Changing an antibody against the Srms SH2 domain

The target is the SH2 domain of mouse tyrosine-protein kinase Srms: WYFSGISRAQAQQLLLSPANAPGAFLIRPSESSIGGYSLSVRAQAKVCHYRICMAPSGSLYLQEGQLFPSLDALLAYYKTNWKLIQNPLLQPC

The starting antibody Fv, numbered sequentially along its heavy chain (HC) and light chain (LC), is: VH: EVQLQQSGPELVKPGASVKMSCKASGYTFTYDAVNWVKQSHGKSLEWIGRINPGSGKTFYNQKFKGKATLTVDKSSRTAHMELRSLTSADSALYFCVREILRTEDGMDYWGQGTTVTVSS VL: DILLTQSPAILSVSPGERVSFSCRASQSVYEHLHWYQQRTNGSPRLVIKYASELASGIPSRFSGSGSGTDFTLSINSVESEDIADYYCQQAYGFPYTFGGGTKLEIK

A model of the two together, with the target as the first chain:
């Protein structure tokens, strides 16, 4: 699910491919110098992009107050608690 | 409906401080950042900084460190900016701006602006 | 700081003409460039996000293109309501910076 060499636009093209269905997702590093990661999720007819922030401790989050020690832990949580992102995480791209 | 209601115009003397407010409604205040932007009479726009209302964490443009202080009051869903040691160069229109943190959507909603006039 | 240079300072066009606004960055910002419209006495309004994506509620006559250092905002058939100042802004890194703006006039 981790794509280290793709842009936001490339992630959109990949996830909108007919080979993918709603719930397909990937994580990519942020291209910005601010850092962090992005979670890209295929919805019905579009791709949604969510900012994964990094706390000073190195912990990761989508929403302040819900911290994760790793990307794997974050994904596991949002697979069952996907209300915030409004799209289930069903399968890796 | 999203709204950012900014406090009214300020007429202040050189050397004084001013604290302006930006009251948010129509969204969950702690989910999205508040940015502050200065617009000078020549139409130039300068980013002052950003505050994350959930944590109170701030990011400042180095040019405004020591000049501006950003804070939030979660209970009133209000962001504040204090400008200190005012000079005529600080006379400008100041916007608060929502930035959606959960998505990569930029600064999508701007308040109406607060005019600060520094006069002798 | 990342410098954004907008040119020209003023665009004068007739109604119905295509117009293009230029923004150049002093270093690559990838696609992290946004465009804002500010009408006289108004607040800025997001028009294009991420170089090419139309913001919510913005007419389809607006489009954006570019990546890296060179970016373009276009209006394919200018209407009188499009008279405004237009600004580019980068969100690649802190501090966020804005271009100096381009004024659109109808003549």
């Amino acid at each position: 699910w981790y794509f280290s060499g793709i842009s936001r636009a490339q992630a959109q093209q990949l996830l909108l491919s007919p080979a993918n269905a709603p719930g397909a997702f990937l994580i990519r590093p942020s291209e910005s110098s601010i850092g962090g990661y992005s979670l890209s999720v295929r919805a019905q007819a579009k791709v949604c992009h969510y900012r994964i922030c990094m706390a000073p401790s190195g912990s990761l989050y989508l929403q302040e107050g819900q911290l994760f020690p790793s990307l794997d832990a974050l994904l596991a949580y949002y697979k069952t608690n996907w209300k915030l992102i409004q799209n289930p995480l069903l399968q890796p791209c | 409906e999203v709204q950012l209601q900014q406090s009214g115009p300020e007429l202040v003397k050189p050397g004084a401080s001013v604290k302006m407010s930006c009251k948010a409604s129509g969204y969950t205040f702690t989910y999205d950042a508040v940015n502050w932007v200065k617009q000078s009479h020549g139409k130039s726009l300068e980013w002052i900084g950003r505050i994350n209302p959930g944590s109170g964490k701030t990011f400042y443009n180095q040019k405004f460190k020591g000049k501006a202080t950003l804070t939030v009051d979660k209970s009133s869903r209000t962001a504040h900016m204090e400008l200190r040691s005012l000079t005529s160069a600080d006379s400008a229109l100041y916007f608060c701006v929502r930035e959606i943190l959960r998505t990569e959507d930029g600064m999508d909603y701007w308040g109406q602006g607060t005019t600060v006039t520094v006069s002798s | 700081d990342i410098l954004l240079t907008q040119s020209p300072a003023i665009l004068s066009v007739s109604p119905g003409e295509r117009v293009s606004f230029s923004c150049r960055a002093s270093q690559s910002v990838y696609e992290h460039l946004h465009w804002y419209q500010q009408r006289t006495n108004g607040s800025p309004r997001l028009v294009i996000k991420y170089a090419s994506e139309l913001a919510s509620g913005i007419p389809s006559r607006f489009s954006g293109s570019g990546s890296g250092t060179d970016f373009t905002l276009s209006i394919n058939s200018v209407e009188s309501e499009d008279i405004a100042d237009y600004y580019c802004q980068q969100a690649y890194g802190f501090p966020y910076t804005f271009g100096g703006g381009t004024k659109l006039e109808i003549k």

Every structure and effect reported here rests on a model's prediction of the interface, not on measurement.

Round 1 makes HC S55Y and LC E31D. HC Ser55, in CDR-H2, hydrogen-bonds to target Glu64, while LC Glu31, in CDR-L1, bonds to the backbone of target Arg8. The pair is predicted to boost binding greatly and becomes the reference, the design that later changes build on and are compared with. HC Tyr55 spreads across target Ala55, Pro56, Tyr61 and Glu64, and LC Asp31 forms a salt bridge with target Arg8, though it remains near the like-charged target Glu31. Added buried surface and better charge pairing could both contribute.

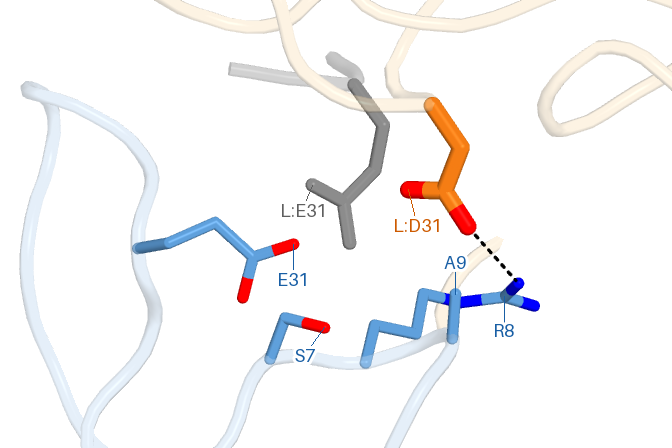
LC E31D near target Arg8 and Glu31, with the old side chain gray, the new one orange and target residues blue. Only one of the repeated predictions is pictured each time, with dashes for its possible hydrogen bonds; the discussion ignores those that don't recur across predictions.

Round 2 tries HC L101M and LC F94L. HC Leu101, in CDR-H3, grazes target Arg51 and Cys53, and LC Phe94, in CDR-L3, rests on target Ile34. These changes are expected to hurt and are dropped. HC Met101 gains contact with target Arg51 and LC Leu94 still reaches target Ile34, but LC Tyr96 loses its hold on that residue. Two aromatic rings may enclose the isoleucine better.

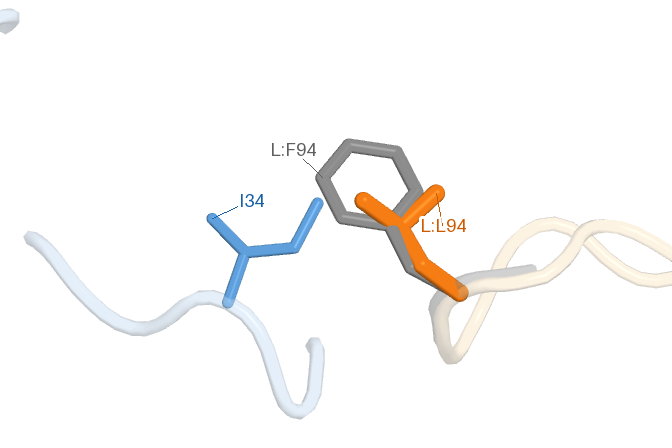
LC F94L beside target Ile34.

Round 3 combines HC Y31T and HC E104Q. HC Tyr31, in CDR-H1, packs against and hydrogen-bonds to target Gln63. HC Glu104, in CDR-H3, makes salt bridges with target Arg8 and Arg28 and also contacts Ser38 and His49. The result is predicted to diminish binding sharply, and the model cannot place the antibody reliably. The variant probably gives up both a ring and the salt bridges with little in return.

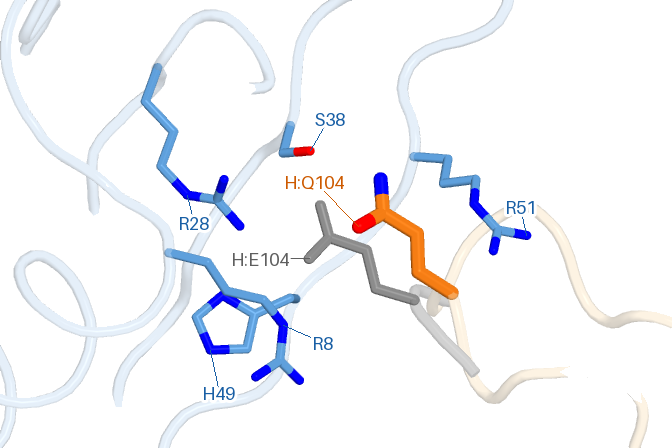
HC E104Q laid onto the reference pose, near target Arg8, Arg28, Ser38 and His49.

In round 4, the changes are HC R102S and HC T103S. HC Arg102 pairs backbone to backbone with target Arg51 and touches Leu84, while HC Thr103 lies against target Tyr50. Predicted binding is about the same, so the reference stays. The serines keep the backbone pairing and the contact with target Tyr50, losing the one with Leu84. This suggests that the arginine side chain adds little.

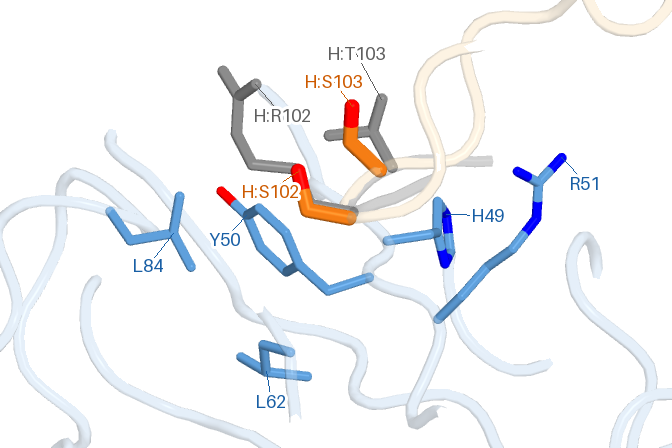
HC R102S and T103S near target Tyr50, Arg51 and Leu84.

Round 5 pairs HC T30V with LC Y92E. HC Thr30 only brushes target Glu64, whereas LC Tyr92 covers target Ser32 and Ser33 and bonds to Ser33 through its backbone. The model expects this to hurt. HC Val30 stays peripheral and LC Glu92 adds hydrogen bonds to target Ser33, but CDR-H3 loses contacts with target Arg51 and Leu84. A negative charge may be unwelcome on the loop that carries target Glu31.

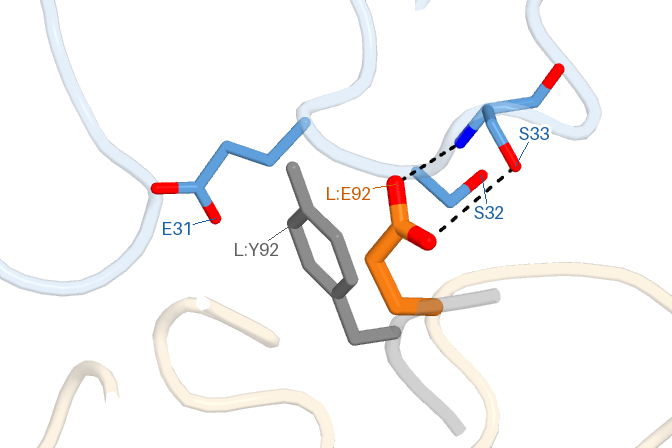
LC Y92E beside target Glu31, Ser32 and Ser33.

Round 6 introduces HC Y55N and LC Y30F. HC Tyr55 covers the target patch around Pro56, and LC Tyr30 leans on target Glu31. Together they are predicted to diminish binding. LC Phe30 keeps its contact, but HC Asn55 reaches only target Glu64. Its hydrogen bond there likely cannot replace the ring's packing on target Ala55, Pro56 and Tyr61.

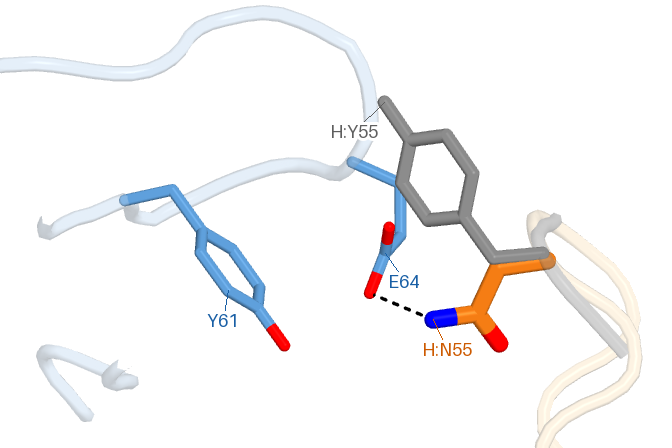
HC Y55N near target Tyr61 and Glu64, with the old binder laid onto the new pose.

Round 7 tests HC R102M and LC D31Q. HC Arg102 contacts target Arg51 and Leu84, and LC Asp31 holds its salt bridge to target Arg8. This combination is expected to hurt badly, and no dependable pose emerges. Methionine can still make backbone bonds, whereas glutamine cannot make a salt bridge, so suspicion falls more on the LC change.

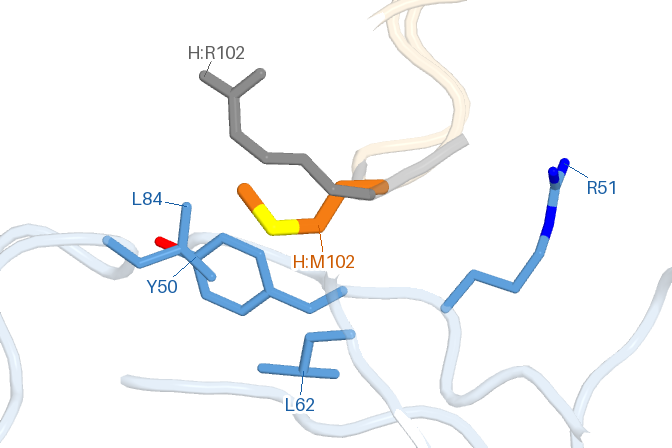
HC R102M near target Tyr50, Arg51, Leu62 and Leu84.

Round 8 takes HC Y55N with LC Y30S, replacing the rings that lie on target Pro56 and Glu31, respectively. Binding is predicted to diminish steeply, with the antibody's position left uncertain. The only difference from the milder loss in round 6 is serine instead of phenylalanine at LC 30, which suggests that a ring there supports the interface.

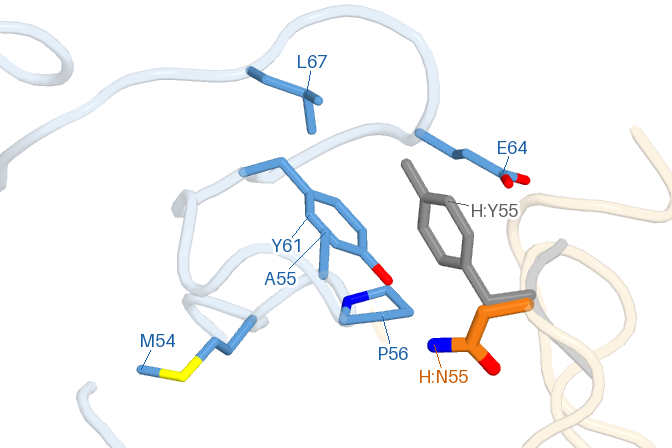
HC Y55N laid onto the reference pose, near target Ala55, Pro56, Tyr61 and Glu64.

Round 9 joins HC T30R to LC D31Q. HC Thr30 sits at the fringe of target Glu64, and LC Asp31 pairs with target Arg8. The pair is expected to hurt greatly and yields no trustworthy complex. Two large losses now share LC D31Q, strengthening the case for the aspartate, although neither isolates it.

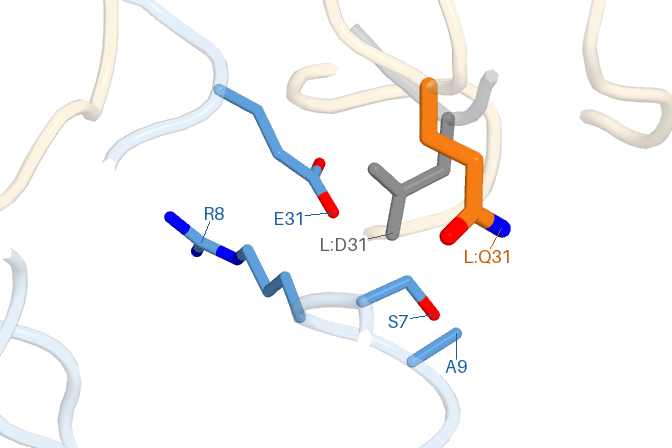
LC D31Q near target Arg8 and Glu31.

Round 10 makes LC Y50F and LC Y92R. LC Tyr50, in CDR-L2, lies against target Arg8, and LC Tyr92 against target Ser32 and Ser33. These changes are predicted to diminish binding. LC Phe50 preserves its contact. LC Arg92 bonds to the backbone of target Glu31 but gives up both serines, and LC Tyr96 leaves target Ile34. The arginine may unsettle the fit of CDR-L3.

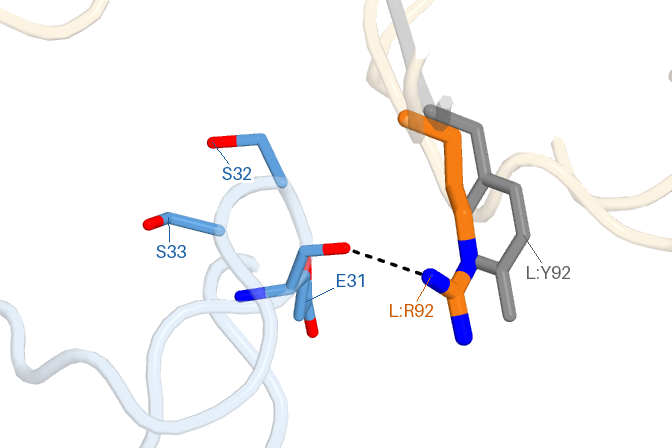
LC Y92R beside target Glu31, Ser32 and Ser33.

Round 11 brings in HC T30G and LC Y30H, where the threonine skims target Glu64 and the tyrosine rests on target Glu31. Doing so is expected to hurt. HC Gly30 has no stable contact, while LC His30 keeps the packing and adds a hydrogen bond to target Glu31. Several CDR-H3 backbone bonds to target Arg51 disappear, which the local contacts do not explain.

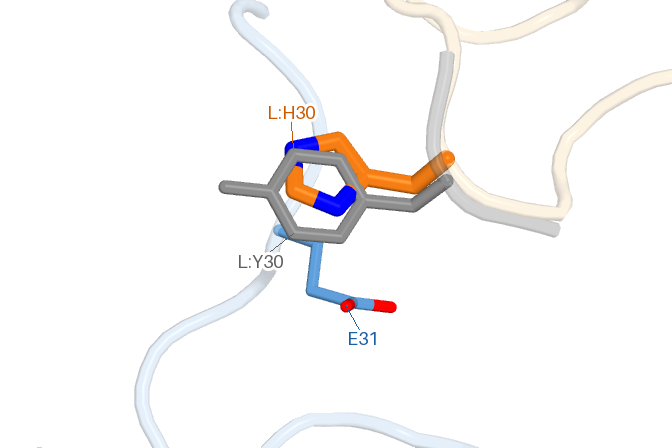
LC Y30H beside target Glu31.

Round 12 tries LC Y30S and LC F94P, replacing rings that touch target Glu31 and Ile34, respectively. The model predicts that this diminishes binding. LC Ser30 hydrogen-bonds to target Glu31, LC Pro94 makes no lasting contact, and backbone bonds to target Arg51 are again lost. One polar contact seems poor compensation for two aromatic surfaces.

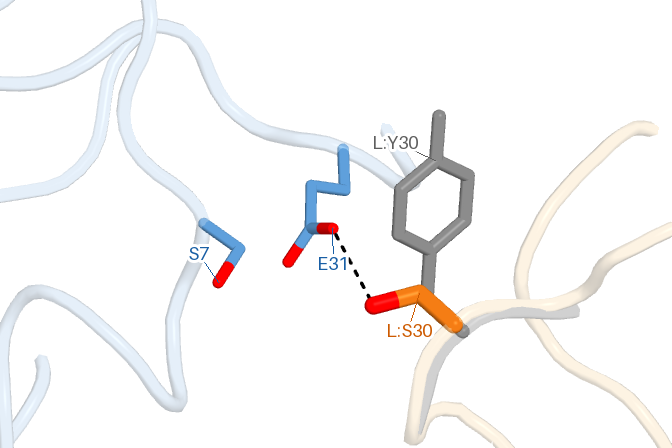
LC Y30S near target Ser7 and Glu31.

In round 13, HC R102Y accompanies LC Y92N. HC Arg102 contacts target Arg51 and Leu84, and LC Tyr92 contacts target Ser32 and Ser33. The pair is expected neither to help nor to hurt appreciably, and is not kept. HC Tyr102 adds packing on target Tyr50, while LC Asn92 packs less but retains the backbone bonds to target Ser33. Both positions may tolerate these side chains, or a gain may offset a loss.

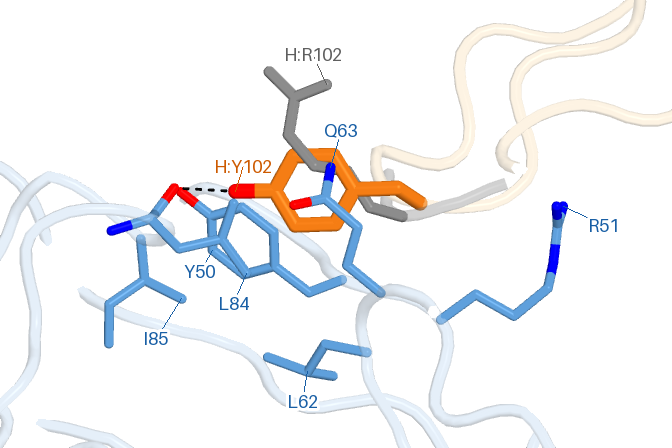
HC R102Y near target Tyr50, Arg51 and Leu84.

Round 14 makes HC R102P and LC F94P. HC Arg102 pairs with the backbone of target Arg51, and LC Phe94 covers target Ile34. A large predicted drop in binding follows, without a credible pose. Proline lacks a backbone NH and restricts loop shape, so it plausibly disrupts the pairing with the target strand, on top of the lost LC ring.

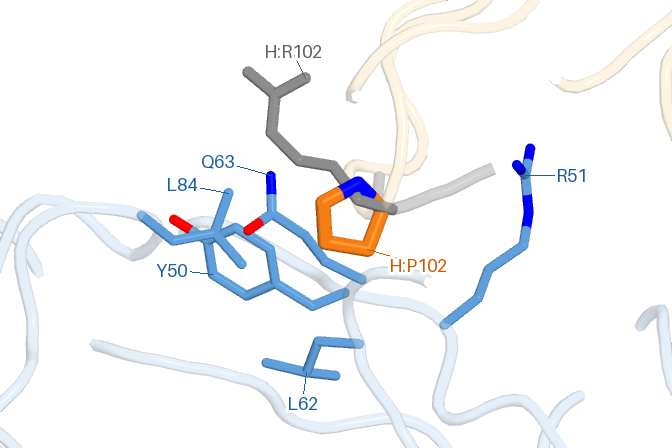
HC R102P near target Tyr50, Arg51 and Leu84.

Round 15 combines HC E104A and LC Y30F. HC Glu104 engages target Arg8, Arg28, Ser38 and His49, and LC Tyr30 touches target Glu31. This is expected to hurt severely, and the binding mode is unresolved. Since LC Phe30 keeps its contact in round 6, the likelier cause is that alanine leaves the HC 104 site largely empty.

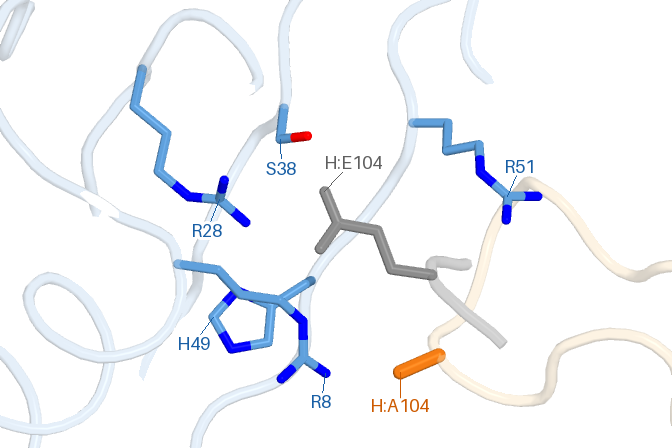
HC E104A laid onto the reference pose, near target Arg8, Arg28, Ser38 and His49.

Round 16 tests HC R102S with LC Y50K. HC Arg102 touches target Arg51 and Leu84, while LC Tyr50 flanks target Arg8. The changes are predicted to diminish binding greatly, and the model settles on no clear arrangement. HC Ser102 is tolerated in round 4, which points toward the lysine, a positive charge replacing a ring beside an arginine.

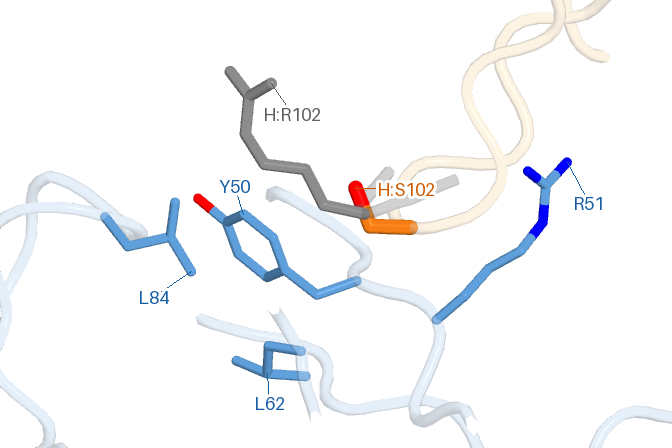
HC R102S laid onto the reference pose, near target Tyr50, Arg51 and Leu84.

Round 17 makes HC R102L and HC E104Y. HC Arg102 contacts target Arg51 and Leu84, and HC Glu104 bridges target Arg8 and Arg28 while touching Ser38 and His49. The pair is expected to help greatly and becomes the new reference. HC Leu102 keeps the backbone pairing and nestles among target Tyr50, Leu62 and Leu84. HC Tyr104 still hydrogen-bonds to target Ser38 and lies along His49, Tyr50 and Arg51. Broader packing apparently outweighs the lost salt bridges, including one from HC Glu99 to target Arg51, though neither change can be credited alone.

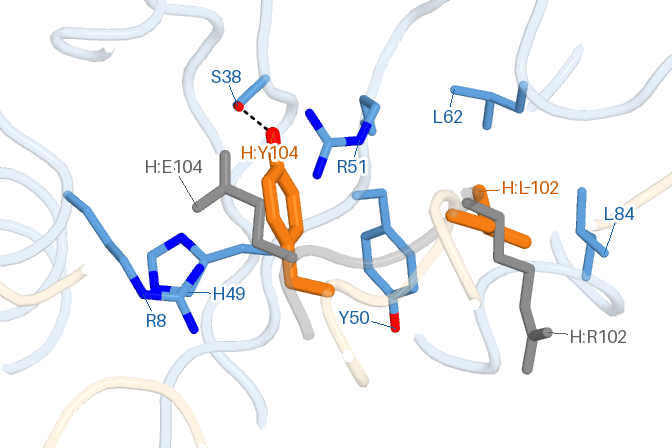
HC E104Y and R102L among target Ser38, His49, Tyr50, Arg51, Leu62 and Leu84.

Round 18 tries HC T30Q and HC Y104N. HC Thr30 now packs against and hydrogen-bonds to target Glu64, and HC Tyr104 spans target Ser38 and His49 to Arg51. Binding is predicted to diminish sharply. HC Gln30 hardly reaches target Glu64, HC Asn104 contacts only target Arg51, and HC Tyr55 slips off target Ala55 and Pro56. Asparagine is probably too small to fill the ring's place.

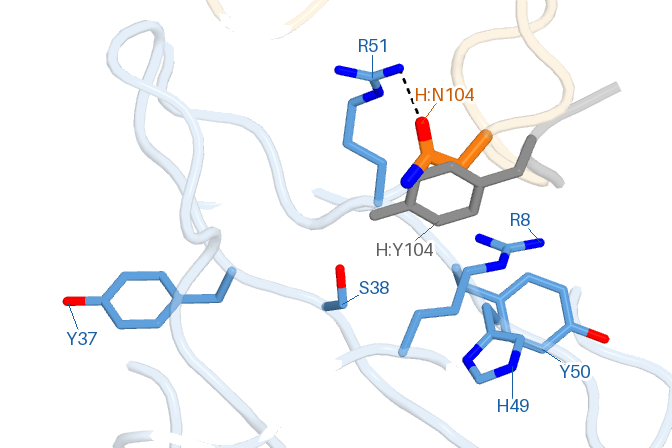
HC Y104N near target Ser38, His49, Tyr50 and Arg51.

The best design is the one from round 17, carrying HC S55Y, R102L and E104Y with LC E31D. It is predicted to bind far better than the start, with moderate confidence in the modelled interface.

Its sequence is: VH: EVQLQQSGPELVKPGASVKMSCKASGYTFTYDAVNWVKQSHGKSLEWIGRINPGYGKTFYNQKFKGKATLTVDKSSRTAHMELRSLTSADSALYFCVREILLTYDGMDYWGQGTTVTVSS VL: DILLTQSPAILSVSPGERVSFSCRASQSVYDHLHWYQQRTNGSPRLVIKYASELASGIPSRFSGSGSGTDFTLSINSVESEDIADYYCQQAYGFPYTFGGGTKLEIK

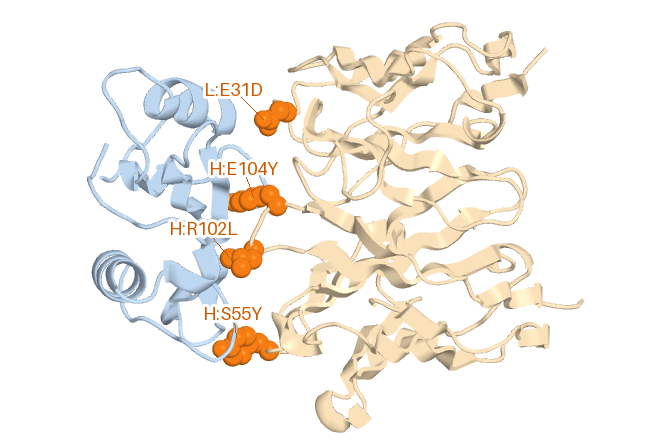
The final complex, with the target pale blue, the binder pale orange and side chains that differ from the start as orange spheres.

The predictions favor a CDR-H3 that pairs with the backbone of target Arg51, with leucine at HC 102 against target Tyr50, Leu62 and Leu84, and tyrosine at HC 104 reaching target Ser38 and His49. They also favor tyrosine at HC 55 over target Pro56 and Tyr61. On the light chain, they favor aspartate at LC 31 and a ring at LC 50 beside target Arg8, tyrosine at LC 30 against target Glu31, an uncharged residue at LC 92 along target Ser33, and rings at LC 94 and 96 around target Ile34.

Because the changes come in pairs, these preferences are inferences. The predictions argue against proline at HC 102, small or amide side chains at HC 104, removing the acid or adding a positive charge near target Arg8, and trading broad aromatic packing for a lone hydrogen bond.